Student: The surface we want to cover poses a mixed problem. Greasy side chains lie among acids and bases, so a binder has to bury the first kind without leaving the second unanswered. The target is a nuclear transport factor 2 family protein from Mesorhizobium, and the binder is a small helical protein. Here are the two sequences.

Target: MTKISKNYSDVAEMLGQYFDGLYNCDAPLLGHVFHPKAQLATVSEGNLATVDIPGWLEVVAKRESPASRKEARVDRILSIEFGSQNTASARVQCAIGPKLFTDFLSLVLLADGWKIMAKVYQFEPLD

Starting design: SVTARFEAEVRRIRLLPDPVEQLDRIGAAFERLFSGRGPDGSPYTDRELDELQVAFANALYDVVKANPDSPAAKERWRQVLKAAFAKQ

Backbone model:
């Protein structure tokens, strides 16, 4: 059973901040949205690749943003599912350069809002 | 489906020139459909309402994305999102 609730709107708002953070390479905003102990993970050519948040934010801060390249925004929510009042998952898509990323996000509600604790992702060519 | 009806309304709303008015009307359409019933009077299923909620959030994002130079649109979509869910 889906709740239409403050929790749903809060997660949707946080995902909007996530999309904006990626599009603008806004490292402070992404640092707000991700928990400091969160992990990013993907499999590339059969090999696990992981990065922690401080390392990822340093890379993001130096990256030329999709916004600076005037890329069309291709970001959307595919699903939000709640496990409890403080635990959720979301599937989202974002285009960055020639890649369409699909992110599986694990979310927790803390005193200062919803935070991403894990981002497991893959990409495919953006057509 | 209720999502298809919502999306059809959004396509018409998106023809309006003012993105703030678009956001307000998208919010109103969502609230009406979310609290309504199907053509035969049957309540929507939980899955149908979940799909509608996702379509609603994406519709608001689409207006903001199309109007990157409008601080008013960026401010308003959060208000519309919060108000729509607060009333439910």
């Amino acid at each position: 059973m889906t709740k239409i609730s403050k929790n749903y709107s809060d997660v949707a708002e946080m995902l909007g901040q996530y999309f904006d953070g990626l599009y603008n390479c806004d490292a402070p905003l992404l640092g707000h949205v991700f928990h400091p102990k969160a992990q990013l993970a993907t499999v590339s050519e059969g090999n696990l690749a992981t990065v922690d948040i401080p390392g990822w934010l340093e890379v993001v801060a130096k990256r030329e943003s999709p916004a600076s390249r005037k890329e069309a925004r291709v970001d959307r929510i595919l699903s939000i599912e709640f496990g409890s009042q403080n635990t959720a998952s979301a599937r989202v898509q974002c285009a960055i350069g020639p890649k369409l990323f699909t992110d599986f996000l694990s979310l927790v509600l803390l005193a200062d809002g919803w935070k991403i604790m894990a981002k497991v992702y893959q990409f495919e060519p953006l057509d | 489906s209720v999502t298809a009806r919502f999306e059809a309304e959004v396509r018409r709303i998106r023809l309006l020139p003012d993105p703030v008015e678009q956001l307000d009307r998208i919010g109103a359409a969502f609230e009406r459909l979310f609290s309504g019933r199907g053509p035969d009077g049957s309540p929507y299923t939980d899955r149908e309402l979940d799909e509608l909620q996702v379509a609603f959030a994406n519709a608001l994002y689409d207006v903001v994305k199309a109007n990157p130079d409008s601080p008013a649109a960026k401010e308003r979509w959060r208000q519309v999102l919060k108000a729509a869910f607060a009333k439910q």

Tutor: On the target, one helix offers Tyr8, Ser9, Ala12, Glu13, Gly16, Phe19 and Asp20, with Ile4 and Ser5 in the loop before it. A neighboring strand adds Asp75, Arg76 and Ile77. The binder meets them mostly with its helices 3 and 4. Remember that the structures and the gains or losses in binding all come out of a computer model; nobody has measured them. Each change is judged against the best design so far, which we call the baseline.

Student: Trial 1 is N58W, in the middle of binder helix 3. A small amide becomes a large indole. What happens?

Tutor: It is strongly disfavored by the calculation, so the baseline stays as it is. In the baseline, binder Asn58 packs against target Arg76 and Ile77, and its side chain hydrogen-bonds to the backbone of Ile77. With Trp58 the model cannot settle on a reliable arrangement, so there are no new contacts to read. Perhaps the indole is simply too bulky for the place the amide fills.

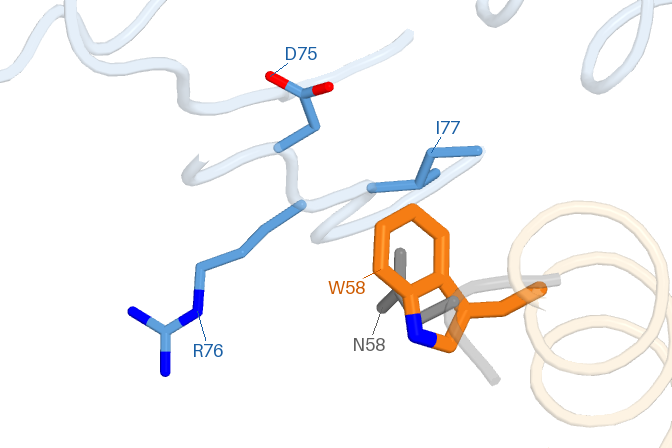
N58W in close-up, with the old side chain in gray, the new one in orange and target residues Asp75, Arg76 and Ile77 in blue. The close-ups each come from a single predicted structure, whose polar contacts are dashed; some don't hold up in repeat predictions, and the text doesn't count them.

Student: Trial 2 is N58F, at the same position, with a smaller aromatic ring. Does that change the answer?

Tutor: No, it is far inferior by the score, and the baseline is kept. Again the model gives no trustworthy placement for the new residue. What we can say is that phenylalanine has no polar group with which to replace asparagine's hydrogen bond to the backbone of target Ile77, and that loss may be part of the cost.

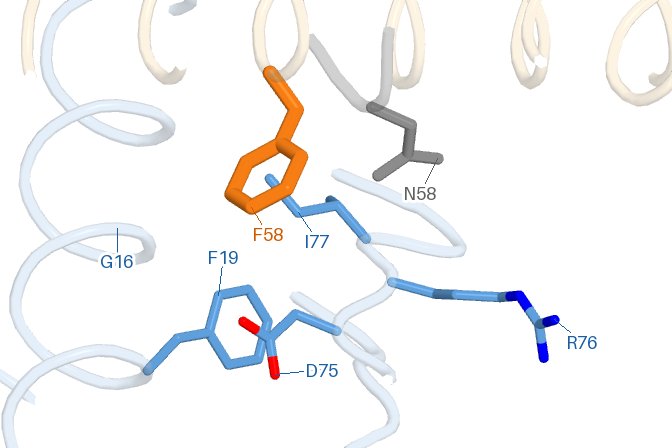
N58F in close-up, with target residues Gly16, Phe19, Asp75, Arg76 and Ile77.

Student: Trial 3 is K82R, on binder helix 4. One positive side chain replaces another. Does it matter?

Tutor: It is predicted to be advantageous, and Arg82 joins the baseline. Lys82 forms salt bridges with target Asp10 and Glu13; Arg82 keeps only the one with Glu13. Elsewhere, binder Phe85 now also packs on target Ser5. A plausible reason is that arginine's broader charged group suits Glu13 better, though the contacts alone, with one salt bridge fewer, do not make the gain obvious.

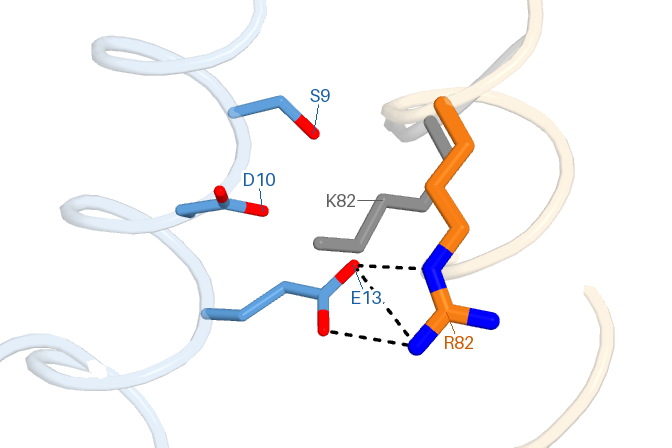
K82R in close-up, with target residues Ser9, Asp10 and Glu13.

Student: Trial 4 returns to helix 3 with N58D. Aspartate is almost the same shape as asparagine, but it is charged. How does it do?

Tutor: It is predicted to be severely damaging, and the baseline does not move. Yet Asp58 keeps the packing on target Arg76 and Ile77 and the hydrogen bond to the backbone of Ile77, and it even gains a salt bridge with Arg76. Around it, binder Tyr61 exchanges some contacts for others, and binder Lys65 loses its salt bridge with target Asp75. Adding a negative charge near Asp75 may be the trouble, but the contacts do not fully account for so large a drop.

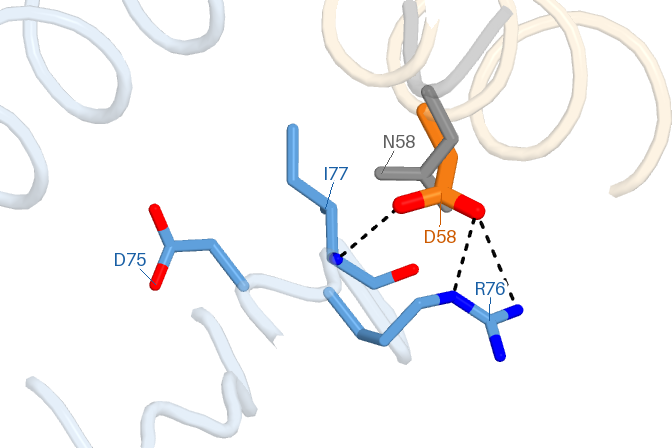
N58D in close-up, with target residues Asp75, Arg76 and Ile77.

Student: Trial 5 is R78A, on helix 4, which trims a long charged side chain to a methyl group. What is the verdict?

Tutor: It is inferior by the score, and Arg78 stays. Arg78 packs on target Glu13, while Ala78 hardly reaches it. Binder Lys74 picks up a salt bridge with target Asp20, but Tyr61 loses its hydrogen bond to the backbone of Ala12 and its packing on Ile77. The likely cost is the loss of a long, positive side chain beside an acid.

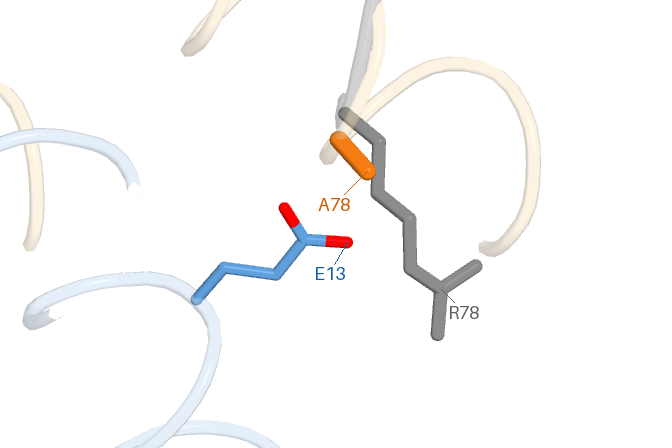
R78A in close-up, with target residue Glu13.

Student: Trial 6 is W77Y, one position earlier on helix 4. A large aromatic side chain becomes a smaller one with a hydroxyl. Which way does it go?

Tutor: It is predicted to be helpful, and Tyr77 enters the baseline beside Arg82. That is not evident from the position itself: Trp77 packs on target Glu13, whereas Tyr77 only grazes Ala12 and Glu13. Nearby, binder Tyr61 gains hydrogen bonds to target Asp20 and Arg73 but gives up the one to the backbone of Ala12 and its packing on Ile77, and Lys74 gains a salt bridge with Asp20. Possibly a smaller, more polar ring is easier to accommodate beside the acid.

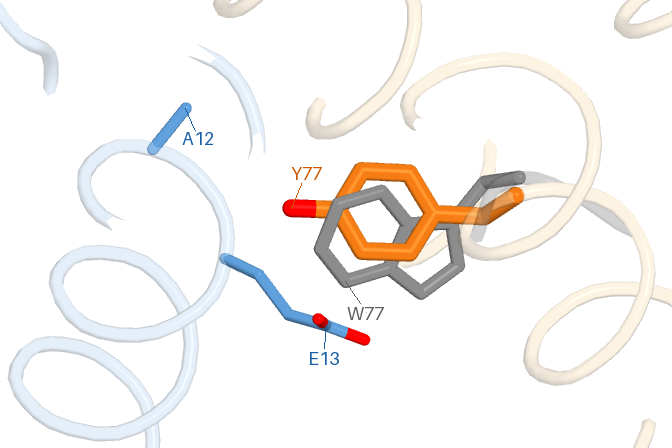
W77Y in close-up, with target residues Ala12 and Glu13.

Student: Trial 7 is Q88W, at the very end of the binder chain. Does a big ring there count for anything?

Tutor: It is predicted to be harmless, level with the baseline, and it is not carried forward. Gln88 makes only marginal contact with target Ser5, while Trp88 packs on Ile4. The new greasy contact seems to earn nothing overall, perhaps because it lies at the edge of the interface.

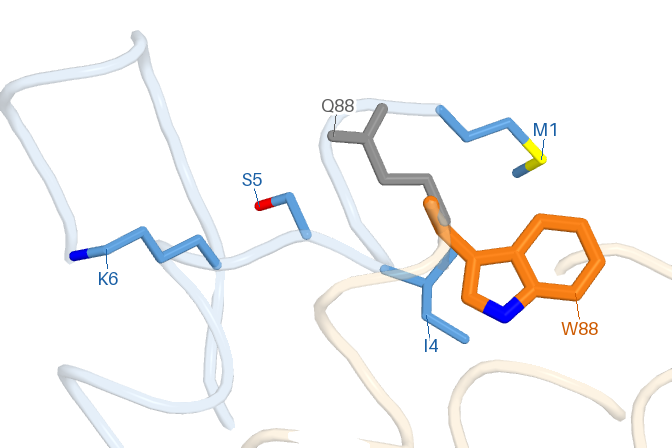
Q88W in close-up, with target residues Met1, Ile4, Ser5 and Lys6.

Student: Trial 8 is Q88M, with a slimmer, flexible greasy side chain at the same end. Is that any different?

Tutor: It is tolerated according to the prediction, with no real change, so the baseline keeps Gln88. Met88 packs on target Ser5. Meanwhile binder Arg78 loses its packing on Glu13, and Leu81 loses its packing on Ala12. The small local gain may be offset by those losses.

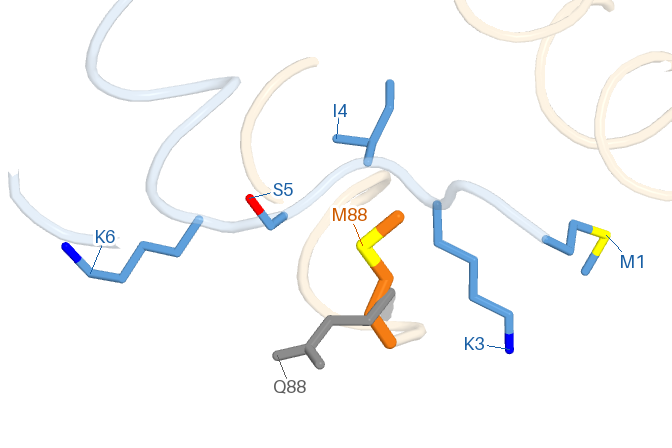
Q88M in close-up, with target residues Met1, Lys3, Ile4, Ser5 and Lys6.

Student: Trial 9 is N58E, which puts a longer acid in helix 3. What does the model say?

Tutor: It is heavily disfavored by the calculation, and Asn58 remains. The model finds no dependable placement for Glu58, so its contacts cannot be described. As with N58D, a negative charge near target Asp75 is a reasonable suspect, and here the side chain is longer as well.

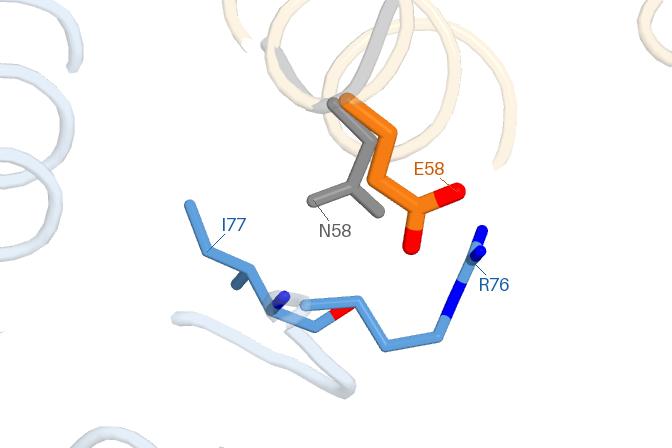
N58E laid onto the earlier design's pose, with target residues Arg76 and Ile77.

Student: Trial 10 is Q53F, also on helix 3, where a polar amide gives way to an aromatic ring. How does it fare?

Tutor: It is superior by the score, and Phe53 joins the baseline. Gln53 packs only on target Tyr8; Phe53 packs on Tyr8, Ser9 and Ala12. Binder Asp50 also gains a hydrogen bond to Tyr8, and the backbone of Leu81 gains one to Ser9, while Arg78 loses its packing on Glu13. The natural inference is that a greasy ring covers this part of the target helix better than an amide does.

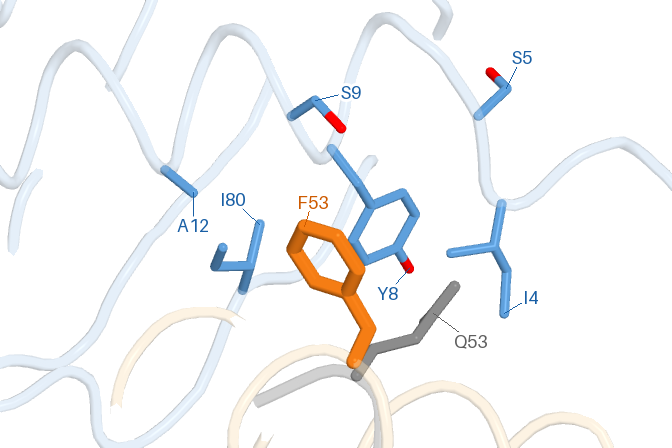
Q53F in close-up, with target residues Ile4, Ser5, Tyr8, Ser9, Ala12 and Ile80.

Student: Trial 11 is F53Y, which adds a single hydroxyl to that ring. Does it help or hurt?

Tutor: It is predicted to be harmful, so Phe53 stays. Tyr53 packs on target Ile4 and Tyr8, and its side chain hydrogen-bonds to the backbone of Tyr8, but the packing on Ser9 and Ala12 is gone. The extra hydrogen bond apparently does not repay the lost contact.

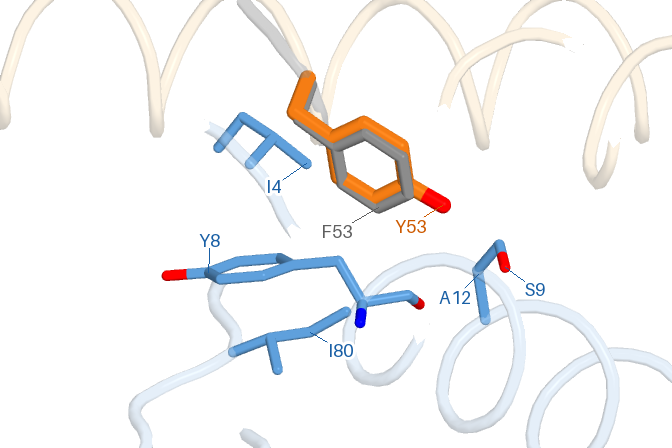
F53Y in close-up, with target residues Ile4, Tyr8, Ser9, Ala12 and Ile80.

Student: Trial 12 is A57I, in which a tiny side chain on helix 3 becomes a branched, greasy one. Is there a payoff?

Tutor: None that shows: it comes out even by the score, and Ala57 is retained. Ala57 makes only slight contact with target Ala12 and Ile77, while Ile57 packs on Ala12. Val54 gains packing on Ser79, and the backbone of Phe85 gains a hydrogen bond with that of Lys6. Against this, Phe53 loses Ser9 and Ala12, and Leu81 loses its backbone hydrogen bond to Ser9. Gains and losses may roughly cancel.

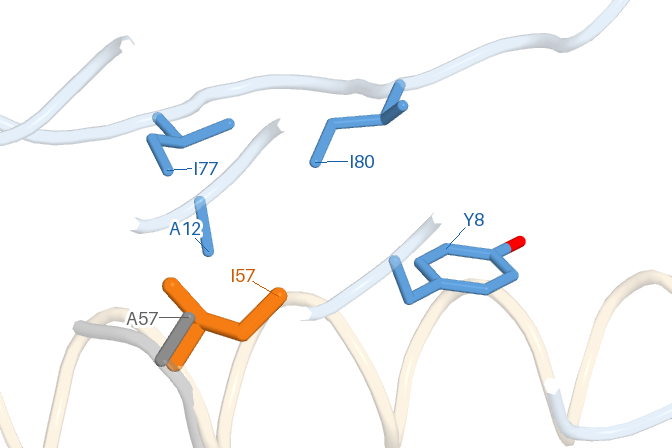
A57I in close-up, with target residues Tyr8, Ala12, Ile77 and Ile80.

Student: Trial 13 is Y61F, again on helix 3. This time a hydroxyl is removed. What does it cost?

Tutor: Almost nothing, since it is predicted to be tolerated, on a par with the baseline, which keeps Tyr61. Tyr61 packs on target Gly16 and Phe19, and its side chain hydrogen-bonds to the backbones of Gly16 and Asp20 and to the side chains of Asp20 and Arg73. Phe61 loses all those hydrogen bonds but packs on Gly16, Phe19 and Ile77, and Val54 gains packing on Ser79. The aromatic ring seems to matter more here than the hydroxyl.

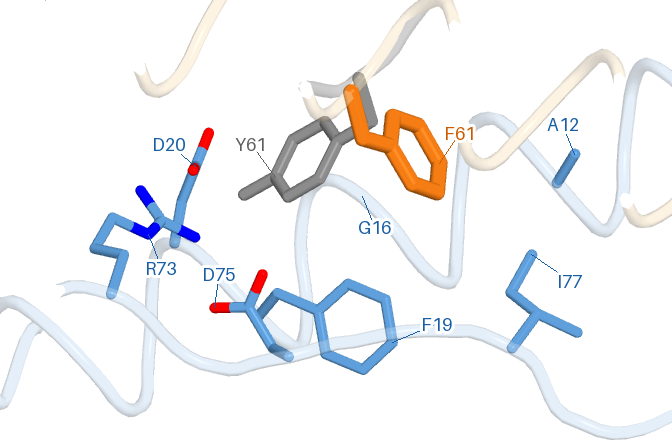
Y61F in close-up, with target residues Ala12, Gly16, Phe19, Asp20, Arg73, Asp75 and Ile77.

Student: Trial 14 is R12Q, on binder helix 1, where a positive charge is removed. Does the target notice?

Tutor: Hardly, as the calculation neither favors nor disfavors it, and the baseline is unchanged. Neither Arg12 nor Gln12 has a lasting contact with the target. Val54 gains packing on target Ser79 and Phe53 loses its packing on Ser9, with no net effect. Distance from the interface probably explains the indifference.

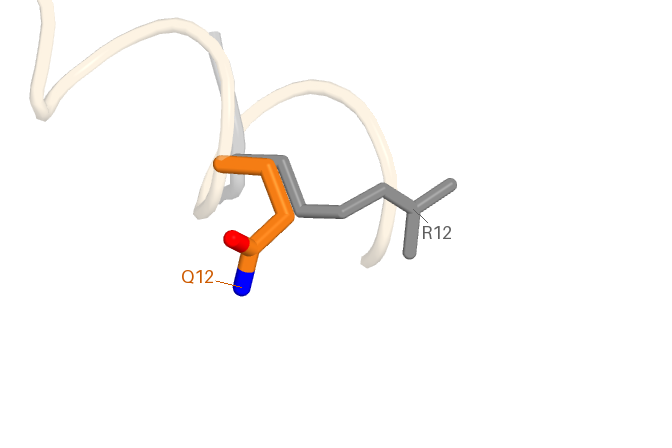
R12Q in close-up, with no target residue near enough to be drawn.

Student: Trial 15 is S35G, on helix 2, where even the small side chain disappears. Any effect?

Tutor: It is predicted to be harmless, matching the baseline, which keeps Ser35. Neither serine nor glycine holds a stable contact with the target here, so little change at the interface is to be expected.

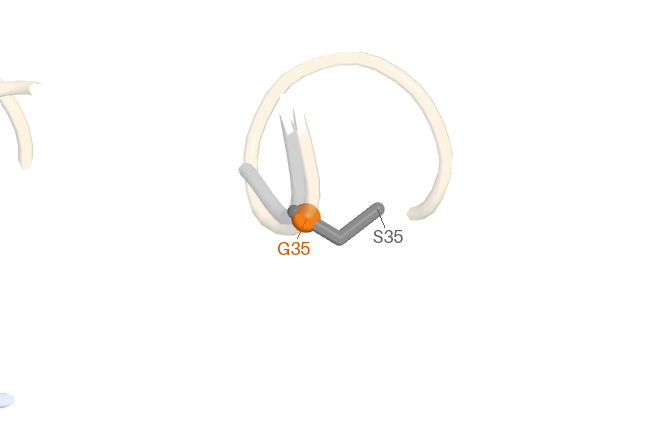
S35G in close-up, with no target residue near enough to be drawn.

Student: Trial 16 is L81D, on helix 4, swapping a greasy side chain for an acid. What is the result?

Tutor: It is far inferior by the score, and Leu81 stays. Leu81 packs on target Ser9, Ala12 and Glu13, and its backbone hydrogen-bonds to Ser9. Asp81 keeps a hydrogen bond to Ser9 but sits close to Glu13, which carries the same charge. Val54 gains packing on Ser79, yet Phe34 loses Ile4, and Phe53 loses Ser9 and Ala12. Lost greasy packing and repulsion between acids probably both contribute.

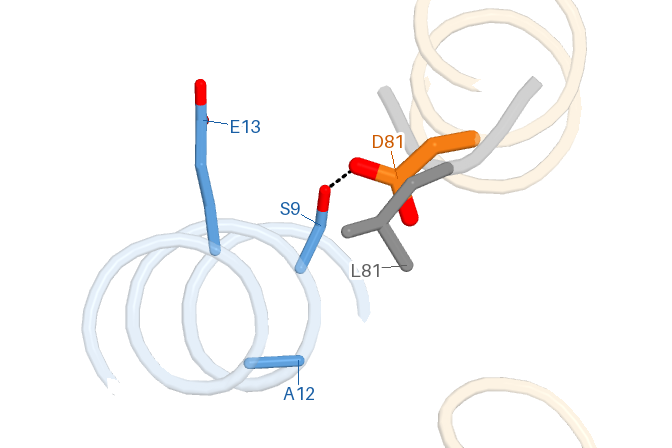
L81D in close-up, with target residues Ser9, Ala12 and Glu13.

Student: Trial 17 is E51D, on helix 3, which shortens an acid by one carbon. Does it register?

Tutor: Not noticeably; it is predicted to be neutral, and Glu51 is kept. Neither version makes a lasting contact with the target, which fits the flat result.

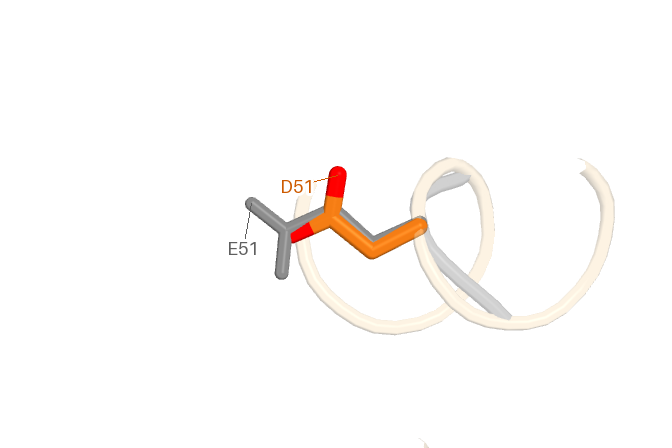
E51D in close-up, with no target residue near enough to be drawn.

Student: Trial 18 is N58S, a small, uncharged, polar replacement on helix 3. Is it close enough to asparagine?

Tutor: It is predicted to be deeply damaging, and the baseline keeps Asn58. No reliable placement emerges for Ser58, so its contacts stay unknown. Serine is polar but shorter, and may not reach what the amide reaches.

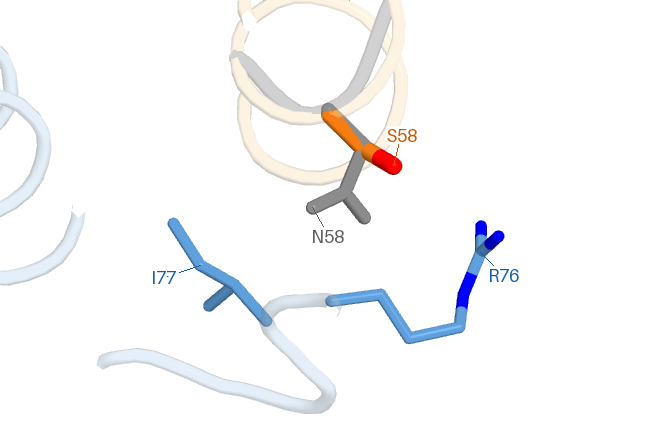
N58S laid onto the earlier design's pose, with target residues Arg76 and Ile77.

Student: Where does that leave the design?

Tutor: The best design carries K82R, W77Y and Q53F, and the calculation favors it strongly over the starting one.

Best design: SVTARFEAEVRRIRLLPDPVEQLDRIGAAFERLFSGRGPDGSPYTDRELDELFVAFANALYDVVKANPDSPAAKERYRQVLRAAFAKQ

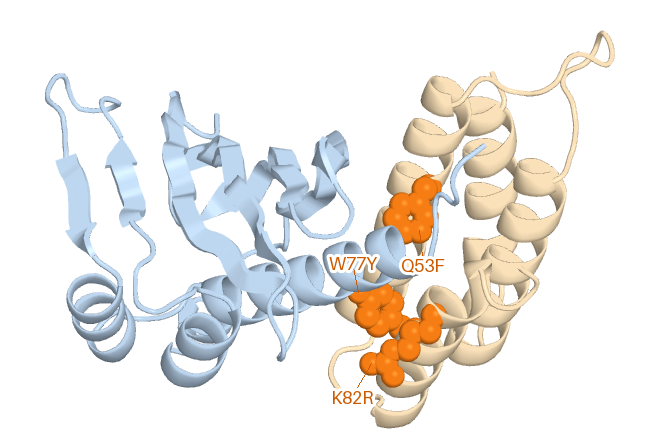
The whole final complex, with the target in pale blue, the binder in pale orange and the side chains that differ from the start as orange spheres.

Student: So what does this target want from a binder?

Tutor: The predictions favor a greasy core with positive charge around it. Position 53 does best with phenylalanine, over the target's Tyr8, Ser9 and Ala12; glutamine and tyrosine both score lower. Position 81 wants a greasy side chain such as leucine, at least compared with aspartate. Position 61 calls for an aromatic ring, and tyrosine and phenylalanine serve equally well.

Position 58 is the strictest. Asparagine, facing Arg76 and Ile77, is predicted to be far better than tryptophan, phenylalanine, aspartate, glutamate or serine, so neither size, charge nor polarity alone explains it.

Near Glu13, arginine is preferred to lysine at 82 and to alanine at 78, though 78 was tested before Phe53 arrived and its packing on Glu13 then disappeared. Tyrosine is preferred to tryptophan at 77, for reasons the contacts leave unclear. Lys65 facing Asp75, Lys74 facing Asp20, and Phe34 and Phe85 on Ile4 look sensible in the model, but no trial tests them.

The things to avoid are acids at 58 and 81, and any replacement of Asn58 without strong cause. Changes at 12, 35, 51, 57 and 88 make no clear difference, so those positions offer freedom rather than predicted gains in binding.